The target is an SRPBCC family protein from Paenibacillus.

Target sequence: MRFEMQSVMNSSPEELWRYLSDTRIFRQVAAPLMTFESMDHKGLPANWAEGKSYKLAMRAFGVVPLGHHSITFVAIDEHSRSVKTRETGLLIRSWRHTMKVVVDSNDKTIFRDELDVRNGLLTWPTFVGAYLFFGYRHWRFKRLIDKGVLAEDRE

Starting nanobody, numbered sequentially along its chain: EVQLVESGGGLVQPGGSLRLSCAASGVTGSITTMGWFRQAPGKGREFVATHISFSNGGRTNYADSVKGRFTISRDNAGNSVYLQMNSLRAEDTAVYYCLFLIFYRDRRYAVYRYWGQGTQVTVSS

This is the structural model for those sequences.
């Protein structure tokens, strides 16, 4: 099953692209609905790297364990501002995810998620859950951008 | 390097007005967001307003508690931000901090947030 979700973000496309590459912001935008903790003792790097896989412990609402998930950053294209990922986990057979930063015909910055989920008999429940999570993620990302709270503090 | 200087705070009666100003100097990156937060005694910093500089005129956002009473604006040069505060109430008493988000292409595309030193606003009869 496939879906596409997009939202207008009140930032420049360069700014939004920078936010997408930041591993801290990934965790901040998902919280508190979903929390992710690195299973690597060194933690996550500052930025996602193309060709790297990251193993994460996931929890719903900070308390309900959802098991361990592996996210592979298959492609990070600076020119097209596109990120492609593959995710696998306890209940996920196929999760193909593309994030894009697009500028529309009105010069608005668009955050677009594209997901292709195939999970056998669990495809429909997984699709519904993904839709709700991405809806939350889009809402929260927009809210945090609007408040100017995603940037790193300086002196 | 980057310095933010706030002004315009003071003591005012309930229902009165104040205009806060914040000017940035030493800016070498691109200013993308300007805004105001406030901190009342014993509380954390609270969002007040932002002006996001984007093509086609930018966008403004306000906390629900100040909508209709406060107006954020910027100068044409883009280095100064203002907060017009009308119909002030006792609960608006706080230290007001301006903030700038500055984007640096030459620092690995970093986005940094800079705070002013704060200006006291006191609303008391």
């Amino acid at each position: 099953m496939r879906f596409e979700m997009q939202s207008v973000m009140n930032s420049s496309p360069e700014e939004l692209w920078r936010y997408l590459s930041d591993t801290r912001i990934f965790r901040q935008v998902a919280a508190p609905l979903m929390t992710f903790e690195s299973m690597d003792h060194k933690g996550l790097p500052a930025n996602w790297a193309e060709g790297k896989s990251y193993k994460l412990a996931m929890r719903a609402f900070g308390v309900v364990p959802l098991g361990h998930h592996s996210i592979t950053f298959v492609a990070i294209d600076e020119h097209s501002r596109s990120v492609k990922t593959r995710e696998t986990g306890l209940l996920i057979r196929s999760w193909r995810h593309t994030m894009k930063v697009v500028v529309d015909s009105n010069d608005k910055t668009i955050f677009r998620d594209e997901l292709d989920v195939r999970n056998g008999l669990l495809t429909w429940p997984t699709f519904v859950g993904a839709y709700l999570f991405f809806g939350y993620r889009h809402w929260r990302f927009k809210r945090l951008i609007d408040k100017g709270v995603l940037a790193e503090d300086r002196e | 390097e980057v310095q933010l200087v706030e002004s315009g705070g003071g003591l005012v009666q309930p229902g009165g007005s104040l205009r806060l100003s914040c000017a940035a100097s030493g800016v070498t990156g691109s200013i993308t967001t300007m805004g105001w937060f406030r901190q009342a005694p014993g509380k954390g910093r609270e969002f007040v307003a932002t002006h996001i500089s984007f093509s086609n005129g930018g966008r403004t956002n306000y906390a629900d508690s100040v909508k209709g009473r406060f107006t954020i604006s910027r100068d044409n040069a883009g280095n100064s931000v203002y907060l017009q505060m009308n119909s002030l109430r006792a609960e608006d008493t706080a230290v007001y901090y301006c903030l700038f988000l500055i984007f640096y292409r030459d620092r690995r595309y970093a986005v940094y947030r800079y705070w002013g030193q704060g200006t006291q606003v006191t609303v008391s009869s």

Every structure and binding outcome here comes from computation, not from experiment.

## Design 1

The binder takes I52S in CDR2, and Y109H and V111L in CDR3. I52 rests on the target's N10 and D146, while Y109 only grazes R18. V111 lies against E15, Y19 and A151 and forms a backbone hydrogen bond with E152. What do these changes do to predicted binding?

It becomes much weaker, and the starting design remains the parent. The model cannot place the variant reliably. Serine gives up much of isoleucine's packing surface, but any of the three changes could be responsible.

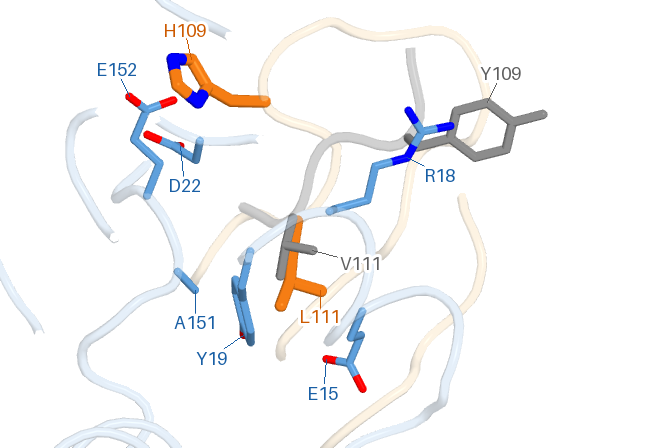
V111L and Y109H near the target's E15, R18, Y19 and A151, with old side chains gray, new ones orange and target residues blue. Only one of the repeated predictions is pictured each time, with dashes for its possible hydrogen bonds; the text counts only contacts that most of the models share.

## Design 2

D106S replaces a CDR3 aspartate that has no lasting contact with the target. True or false: this weakens predicted binding.

False. Predicted binding strengthens, and this design becomes the parent. S106 also stays clear of the target, but the binder's N61 gains a hydrogen bond to the backbone of D146, and its A110 settles against R18 and Y19. Binder L101 leaves A151, and Y112 leaves E152. The effect seems indirect, perhaps through loop shape or the removal of negative charge near an acidic surface.

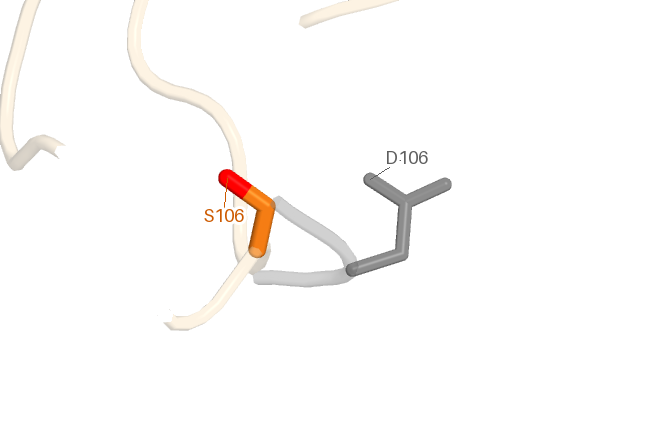
D106S, with no target residue near enough to draw.

## Design 3

Next come T50D and Y112G. In CDR2, T50 hydrogen-bonds to the backbone of the target's D146 and leans on K147; in CDR3, Y112 touches E155. Is predicted binding unchanged?

No, it falls steeply, with no dependable bound structure, and the parent stays. Aspartate might be repelled by D146, while glycine removes a ring and may loosen the loop.

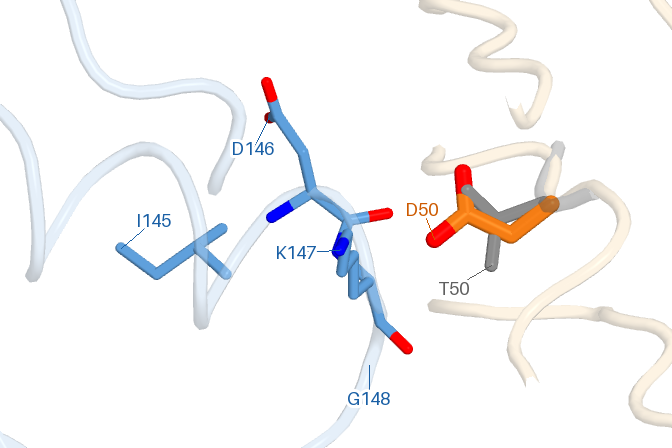
T50D overlaid on the parent's pose, beside the target's D146 and K147.

## Design 4

Imagine the parent with R59Y and S106R. R59, in CDR2, lies against the target's N10, and S106 has no stable partner. How would predicted affinity compare?

It is roughly the same, so neither change is kept. Y59 still covers N10, and R106 finds no partner. Binder R113 gains contact with V149, while A110 loses Y19. Position 59 seems able to do its packing without a positive charge.

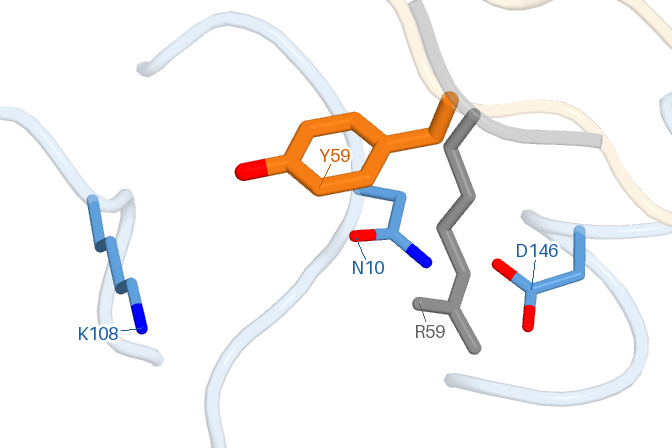
R59Y with the target's N10, K108 and D146.

## Design 5

F103R and V111W both alter CDR3. F103 lies across the target's helical residues E14, E15 and R18, and V111 touches Y19 and A151. Does this pair strengthen predicted binding?

No, it is predicted to be far weaker, and the pair is dropped. The binder's placement becomes uncertain. Arginine might suit the glutamates but would also approach R18, and tryptophan may not fit where valine sat.

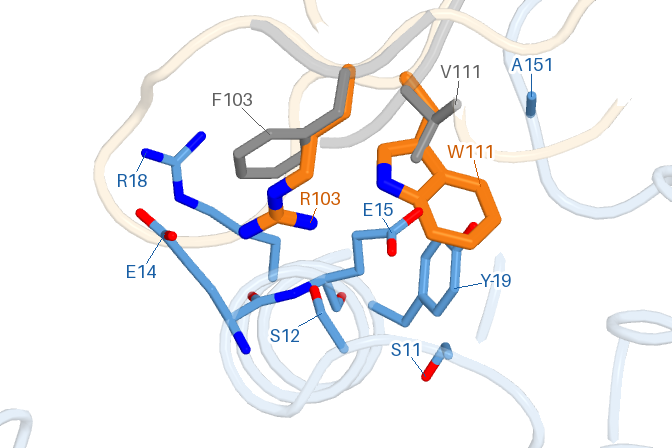
V111W and F103R overlaid on the parent's pose, near the target's E14, E15, R18, Y19 and A151.

## Design 6

This design combines F54T and Y112R. The CDR2 ring of F54 covers the target's N10, S11 and S12, and Y112 touches E155. What follows for predicted binding?

It weakens greatly, leaving no trustworthy complex, and the parent is retained. Threonine probably cannot cover as much loop as phenylalanine does, though losing the tyrosine could matter just as much.

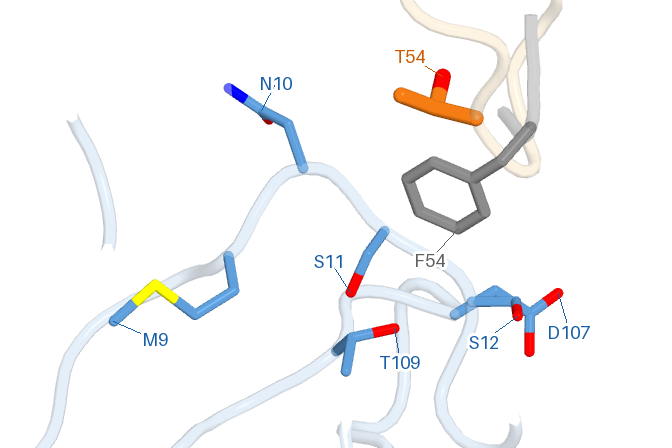
F54T overlaid on the parent's pose, by the target's N10, S11 and S12.

## Design 7

F103W enlarges the ring lying on the target's E14, E15 and R18, and S106D returns aspartate to a position without contacts. True or false: the model predicts a weaker binder.

True, by a wide margin, so the parent stands. No reliable arrangement emerges. This variant differs from the starting design only by F103W, and that design did dock, which suggests tryptophan is too bulky here.

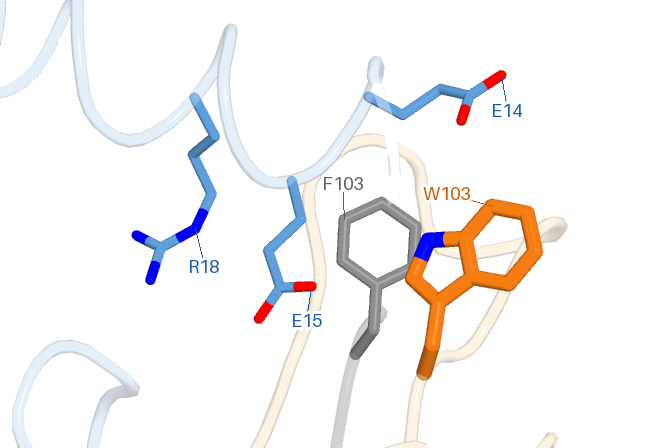
F103W with the target's E14, E15 and R18.

## Design 8

L101M and Y114F are both conservative CDR3 changes. L101 touches the target's G148, while Y114 has no persistent contact in this parent. Do they leave predicted binding as it is?

No, it drops sharply, and both are discarded. The model no longer settles on a complex. Flexible methionine might pack less firmly than leucine, but the contacts do not explain so large a loss.

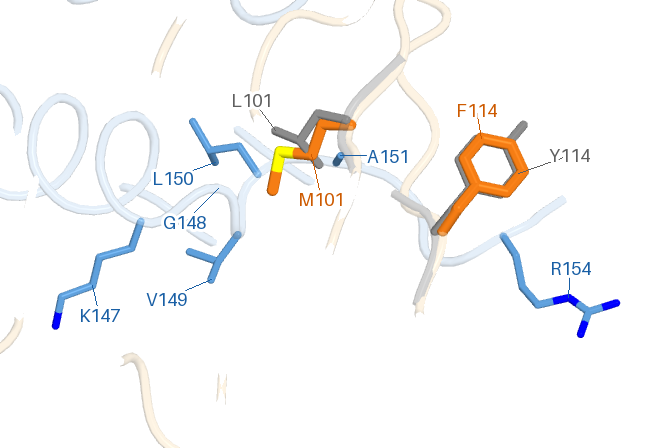
L101M and Y114F overlaid on the parent's pose, near the target's G148, A151 and R154.

## Design 9

Picture a version with I52V and Y104L. I52 sits against the target's N10 and D146, and Y104, in CDR3, brushes R18. Where would its predicted affinity fall?

Far below that of the parent, which stays. Its docking is uncertain. Valine, one carbon shorter, may fail to span both target residues, or leucine at 104 may disturb the loop.

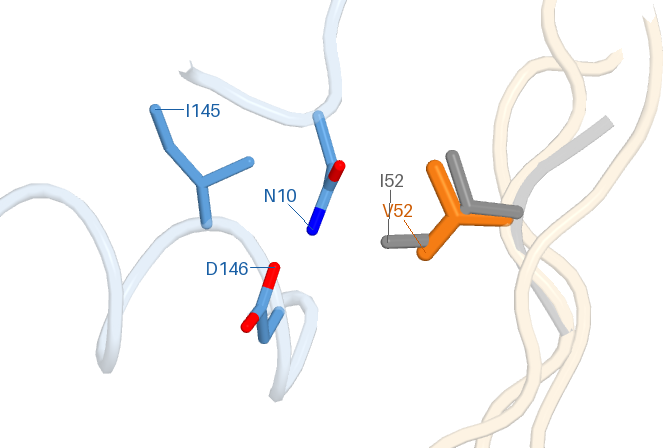
I52V overlaid on the parent's pose, with the target's N10, I145 and D146.

## Design 10

Here the changes are T50N, S106G and V111A. T50 bonds to the target's D146 backbone and touches K147, S106 has no partner, and V111 meets Y19 and A151. Is predicted binding stronger?

No, the prediction is much weaker, without a credible bound arrangement, and nothing carries forward. Asparagine may misplace the hydrogen bond, glycine adds flexibility, and alanine offers less packing surface. Their effects cannot be separated.

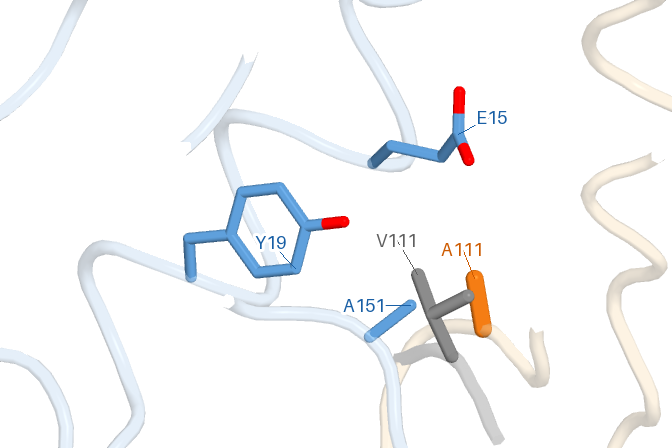
V111A with the target's E15, Y19 and A151.

## Design 11

CDR3 now takes F103H, V111I and Y114W. F103 covers the target's E14, E15 and R18, V111 meets Y19 and A151, and Y114 lacks a regular partner. How does predicted binding respond?

It becomes far weaker, and the parent is kept. The variant cannot be positioned with confidence. Even isoleucine may crowd the valine's site, though either ring swap could also account for the loss.

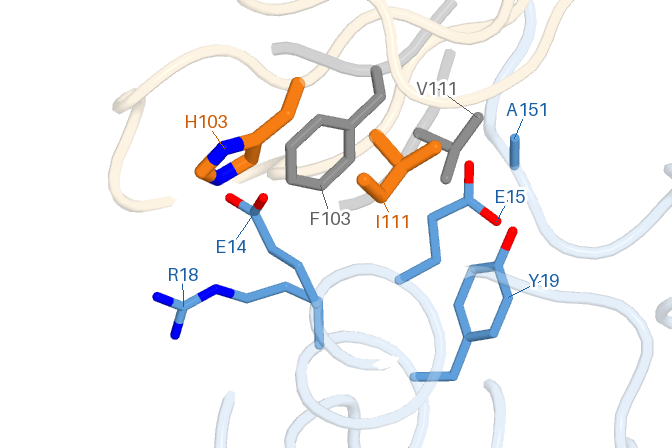
V111I and F103H near the target's E14, E15, R18, Y19 and A151.

## Design 12

R59K shortens the side chain on the target's N10, and V111W enlarges the one on Y19 and A151. True or false: predicted binding weakens.

True, and severely, so both changes are set aside. No convincing complex forms in the model. Since position 59 accepted tyrosine, and V111W also appeared in design 5, tryptophan is the likelier cause, though it is not tested alone.

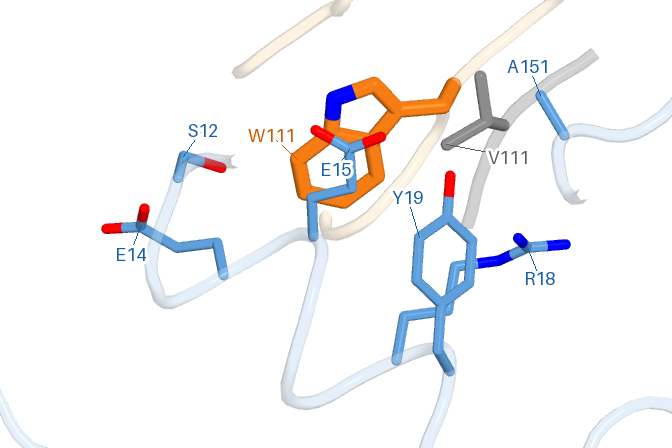
V111W among the target's E15, R18, Y19 and A151.

## Design 13

Y104H and Y114L replace two CDR3 tyrosines. Y104 skims the target's R18, and Y114 holds no steady contact. Does predicted binding stay the same?

No, it rises, and this design becomes the parent. H104 still only skims R18, and L114 lightly touches R154. The new packing lies elsewhere: binder L101 reaches L150, F103 reaches Y19, and R113 reaches V149. The loop may seat better as a whole, but neither change can take sole credit.

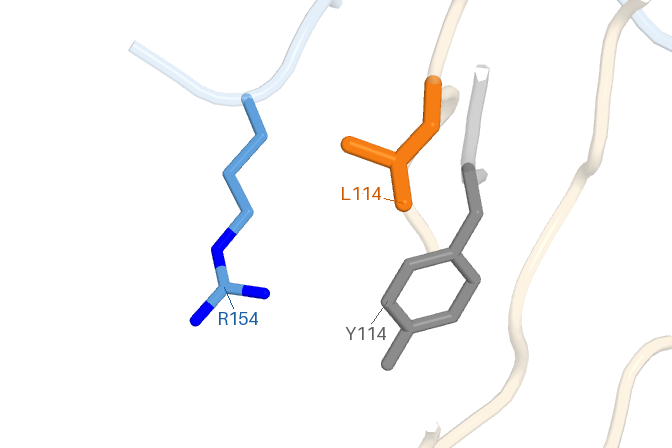
Y114L beside the target's R154.

## Design 14

Suppose the only change is V111M. In this parent, V111 rests on the target's Y19, and its backbone hydrogen-bonds to R24. How would predicted affinity compare?

It is much lower, so valine stays. M111 still touches Y19, but the binder shifts: its I52 loses I145, L101 loses L150, and F103 loses E15. The longer side chain probably forces that movement. Alongside the designs carrying leucine, isoleucine, tryptophan or alanine here, this suggests a close fit to valine's size and shape.

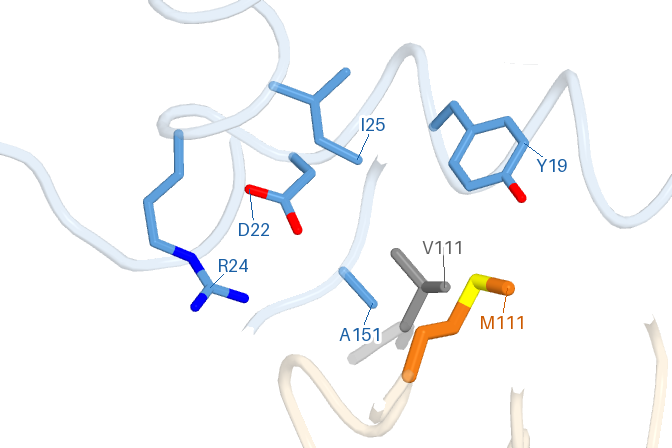
V111M with the target's Y19, R24 and A151.

## Design 15

G57N and G58V add side chains to two CDR2 glycines that have no stable target contacts. L114Y restores tyrosine where leucine grazes the target's R154. Do they strengthen predicted binding?

Yes, the prediction improves, and all three enter the parent. N57 hydrogen-bonds to K108 and the backbone of D107, Y114 lies against R154, and V58 finds no partner. Binder V111 regains E15 and its backbone bond with E152, while I52 loses I145, L101 loses L150, and F103 loses Y19. Asparagine's amide, which both donates and accepts hydrogen bonds, plausibly helps, though its share is not isolated.

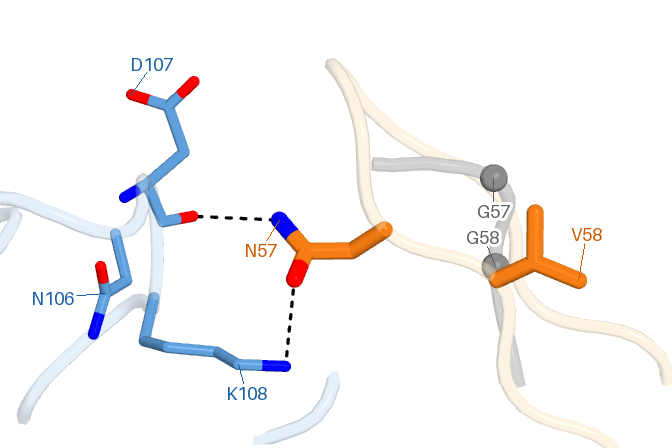
G57N and G58V near the target's N106, D107 and K108, with the earlier binder overlaid on the new pose.

## Design 16

F103E and R108Q both alter the charge of CDR3. F103 now rests on the target's E14 and E15, while the binder's R108 has no lasting contact. What is the consequence for predicted binding?

It becomes stronger, and this design is the new parent. E103 hydrogen-bonds to S12 despite the like charge of nearby E14, and Q108 stays free. Binder R105 forms a salt bridge with E14, and Y109 packs against E14 and bonds to the backbone of E15. Binder T32 and V111 both lose E15. Glutamate may supply a bond that the other residues tried at 103 did not, while R105 offsets the repulsion. R108Q may also contribute.

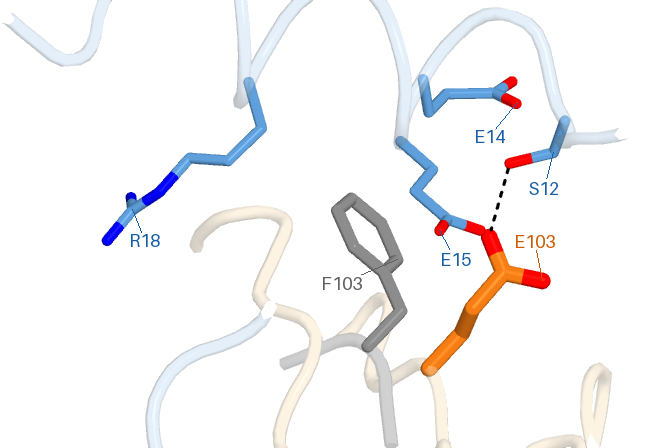
F103E with the target's S12, E14, E15 and R18.

## Design 17

I52A trims the side chain on the target's N10 and D146, and R105K alters the CDR3 residue salt-bridged to E14. True or false: these make a weaker predicted binder.

True, much weaker, and the parent remains. The model finds no secure placement. Every design that shrinks I52 has fared poorly, suggesting its bulk matters, although each carried other changes. Lysine keeps the charge at 105 but may lack arginine's reach.

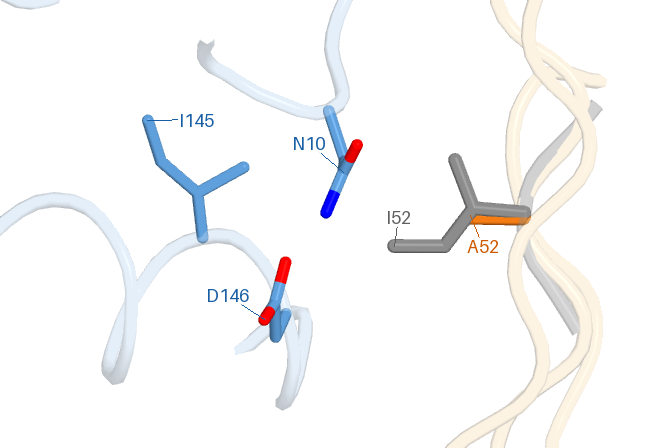
I52A overlaid on the parent's pose, with the target's N10, I145 and D146.

## Design 18

This design carries R59P, R105E and Y109V. R59 touches the target's N10, and R105 pairs with E14. Y109 covers E14, E15 and R18 and bonds to the E15 backbone. Is predicted binding unaffected?

No, it falls a long way, the bound structure is unreliable, and the parent stays. Glutamate at 105 would replace attraction to E14 with repulsion, valine lacks tyrosine's ring and hydroxyl, and proline may distort CDR2. Any could be enough.

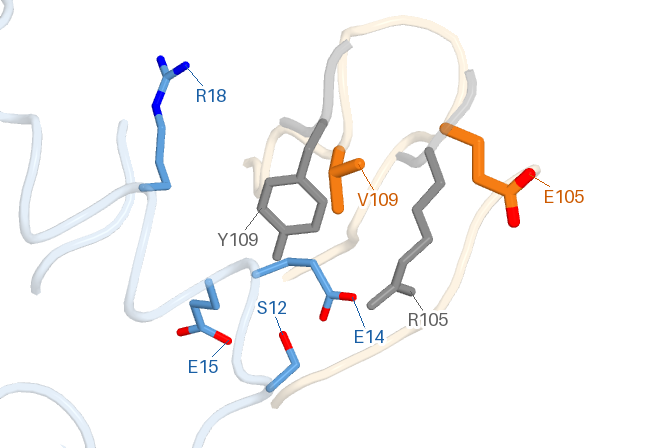
Y109V and R105E overlaid on the parent's pose, near the target's S12, E14, E15 and R18.

## What the predictions favor

Design 16 is the best overall, with a confidently modelled interface and far stronger predicted binding than the start. It carries G57N, G58V, F103E, Y104H, D106S and R108Q.

Final sequence: EVQLVESGGGLVQPGGSLRLSCAASGVTGSITTMGWFRQAPGKGREFVATHISFSNNVRTNYADSVKGRFTISRDNAGNSVYLQMNSLRAEDTAVYYCLFLIEHRSRQYAVYRYWGQGTQVTVSS

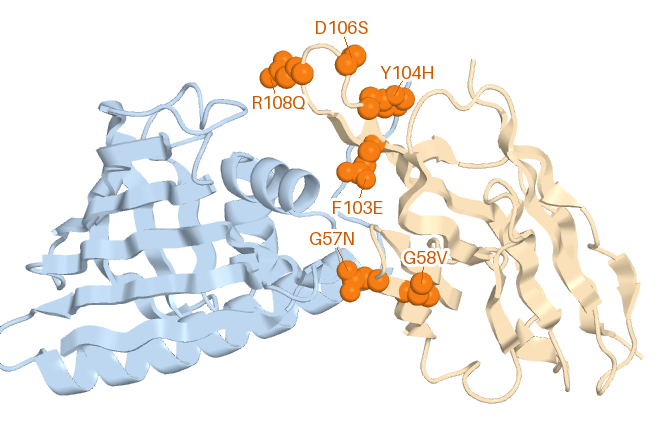
The final complex, with the target pale blue, the binder pale orange and side chains that differ from the start as orange spheres.

Around the target's N10 to S12 and D146, the predictions favor substantial hydrophobic side chains at binder positions 52 and 54. They also favor neutral hydrogen bonders: T50 and N61 for the D146 backbone, and N57 for D107 and K108. Framework residues F37 and F47 cover V149 and K147.

At the helix bearing E14 and E15, the favored combination is arginine at 105, tyrosine at 109, and glutamate at 103 reaching S12. Along the target's tail, binder L101 touches A151, Y112 and Y114 lie against R154, and W115 bonds to D153. R113 adds backbone bonds and a salt bridge with D153. Several of these residues are never varied, so their importance is inferred from contacts alone.

The predictions favor keeping valine at 111, even though it has no steady contact in the final model, and avoiding methionine there, tryptophan at 103 and aspartate at 106. With less certainty, since the changes came in groups, they also argue against shrinking 52, 54 or 109, replacing tyrosine at 112, and putting acidic residues at 50 or 105.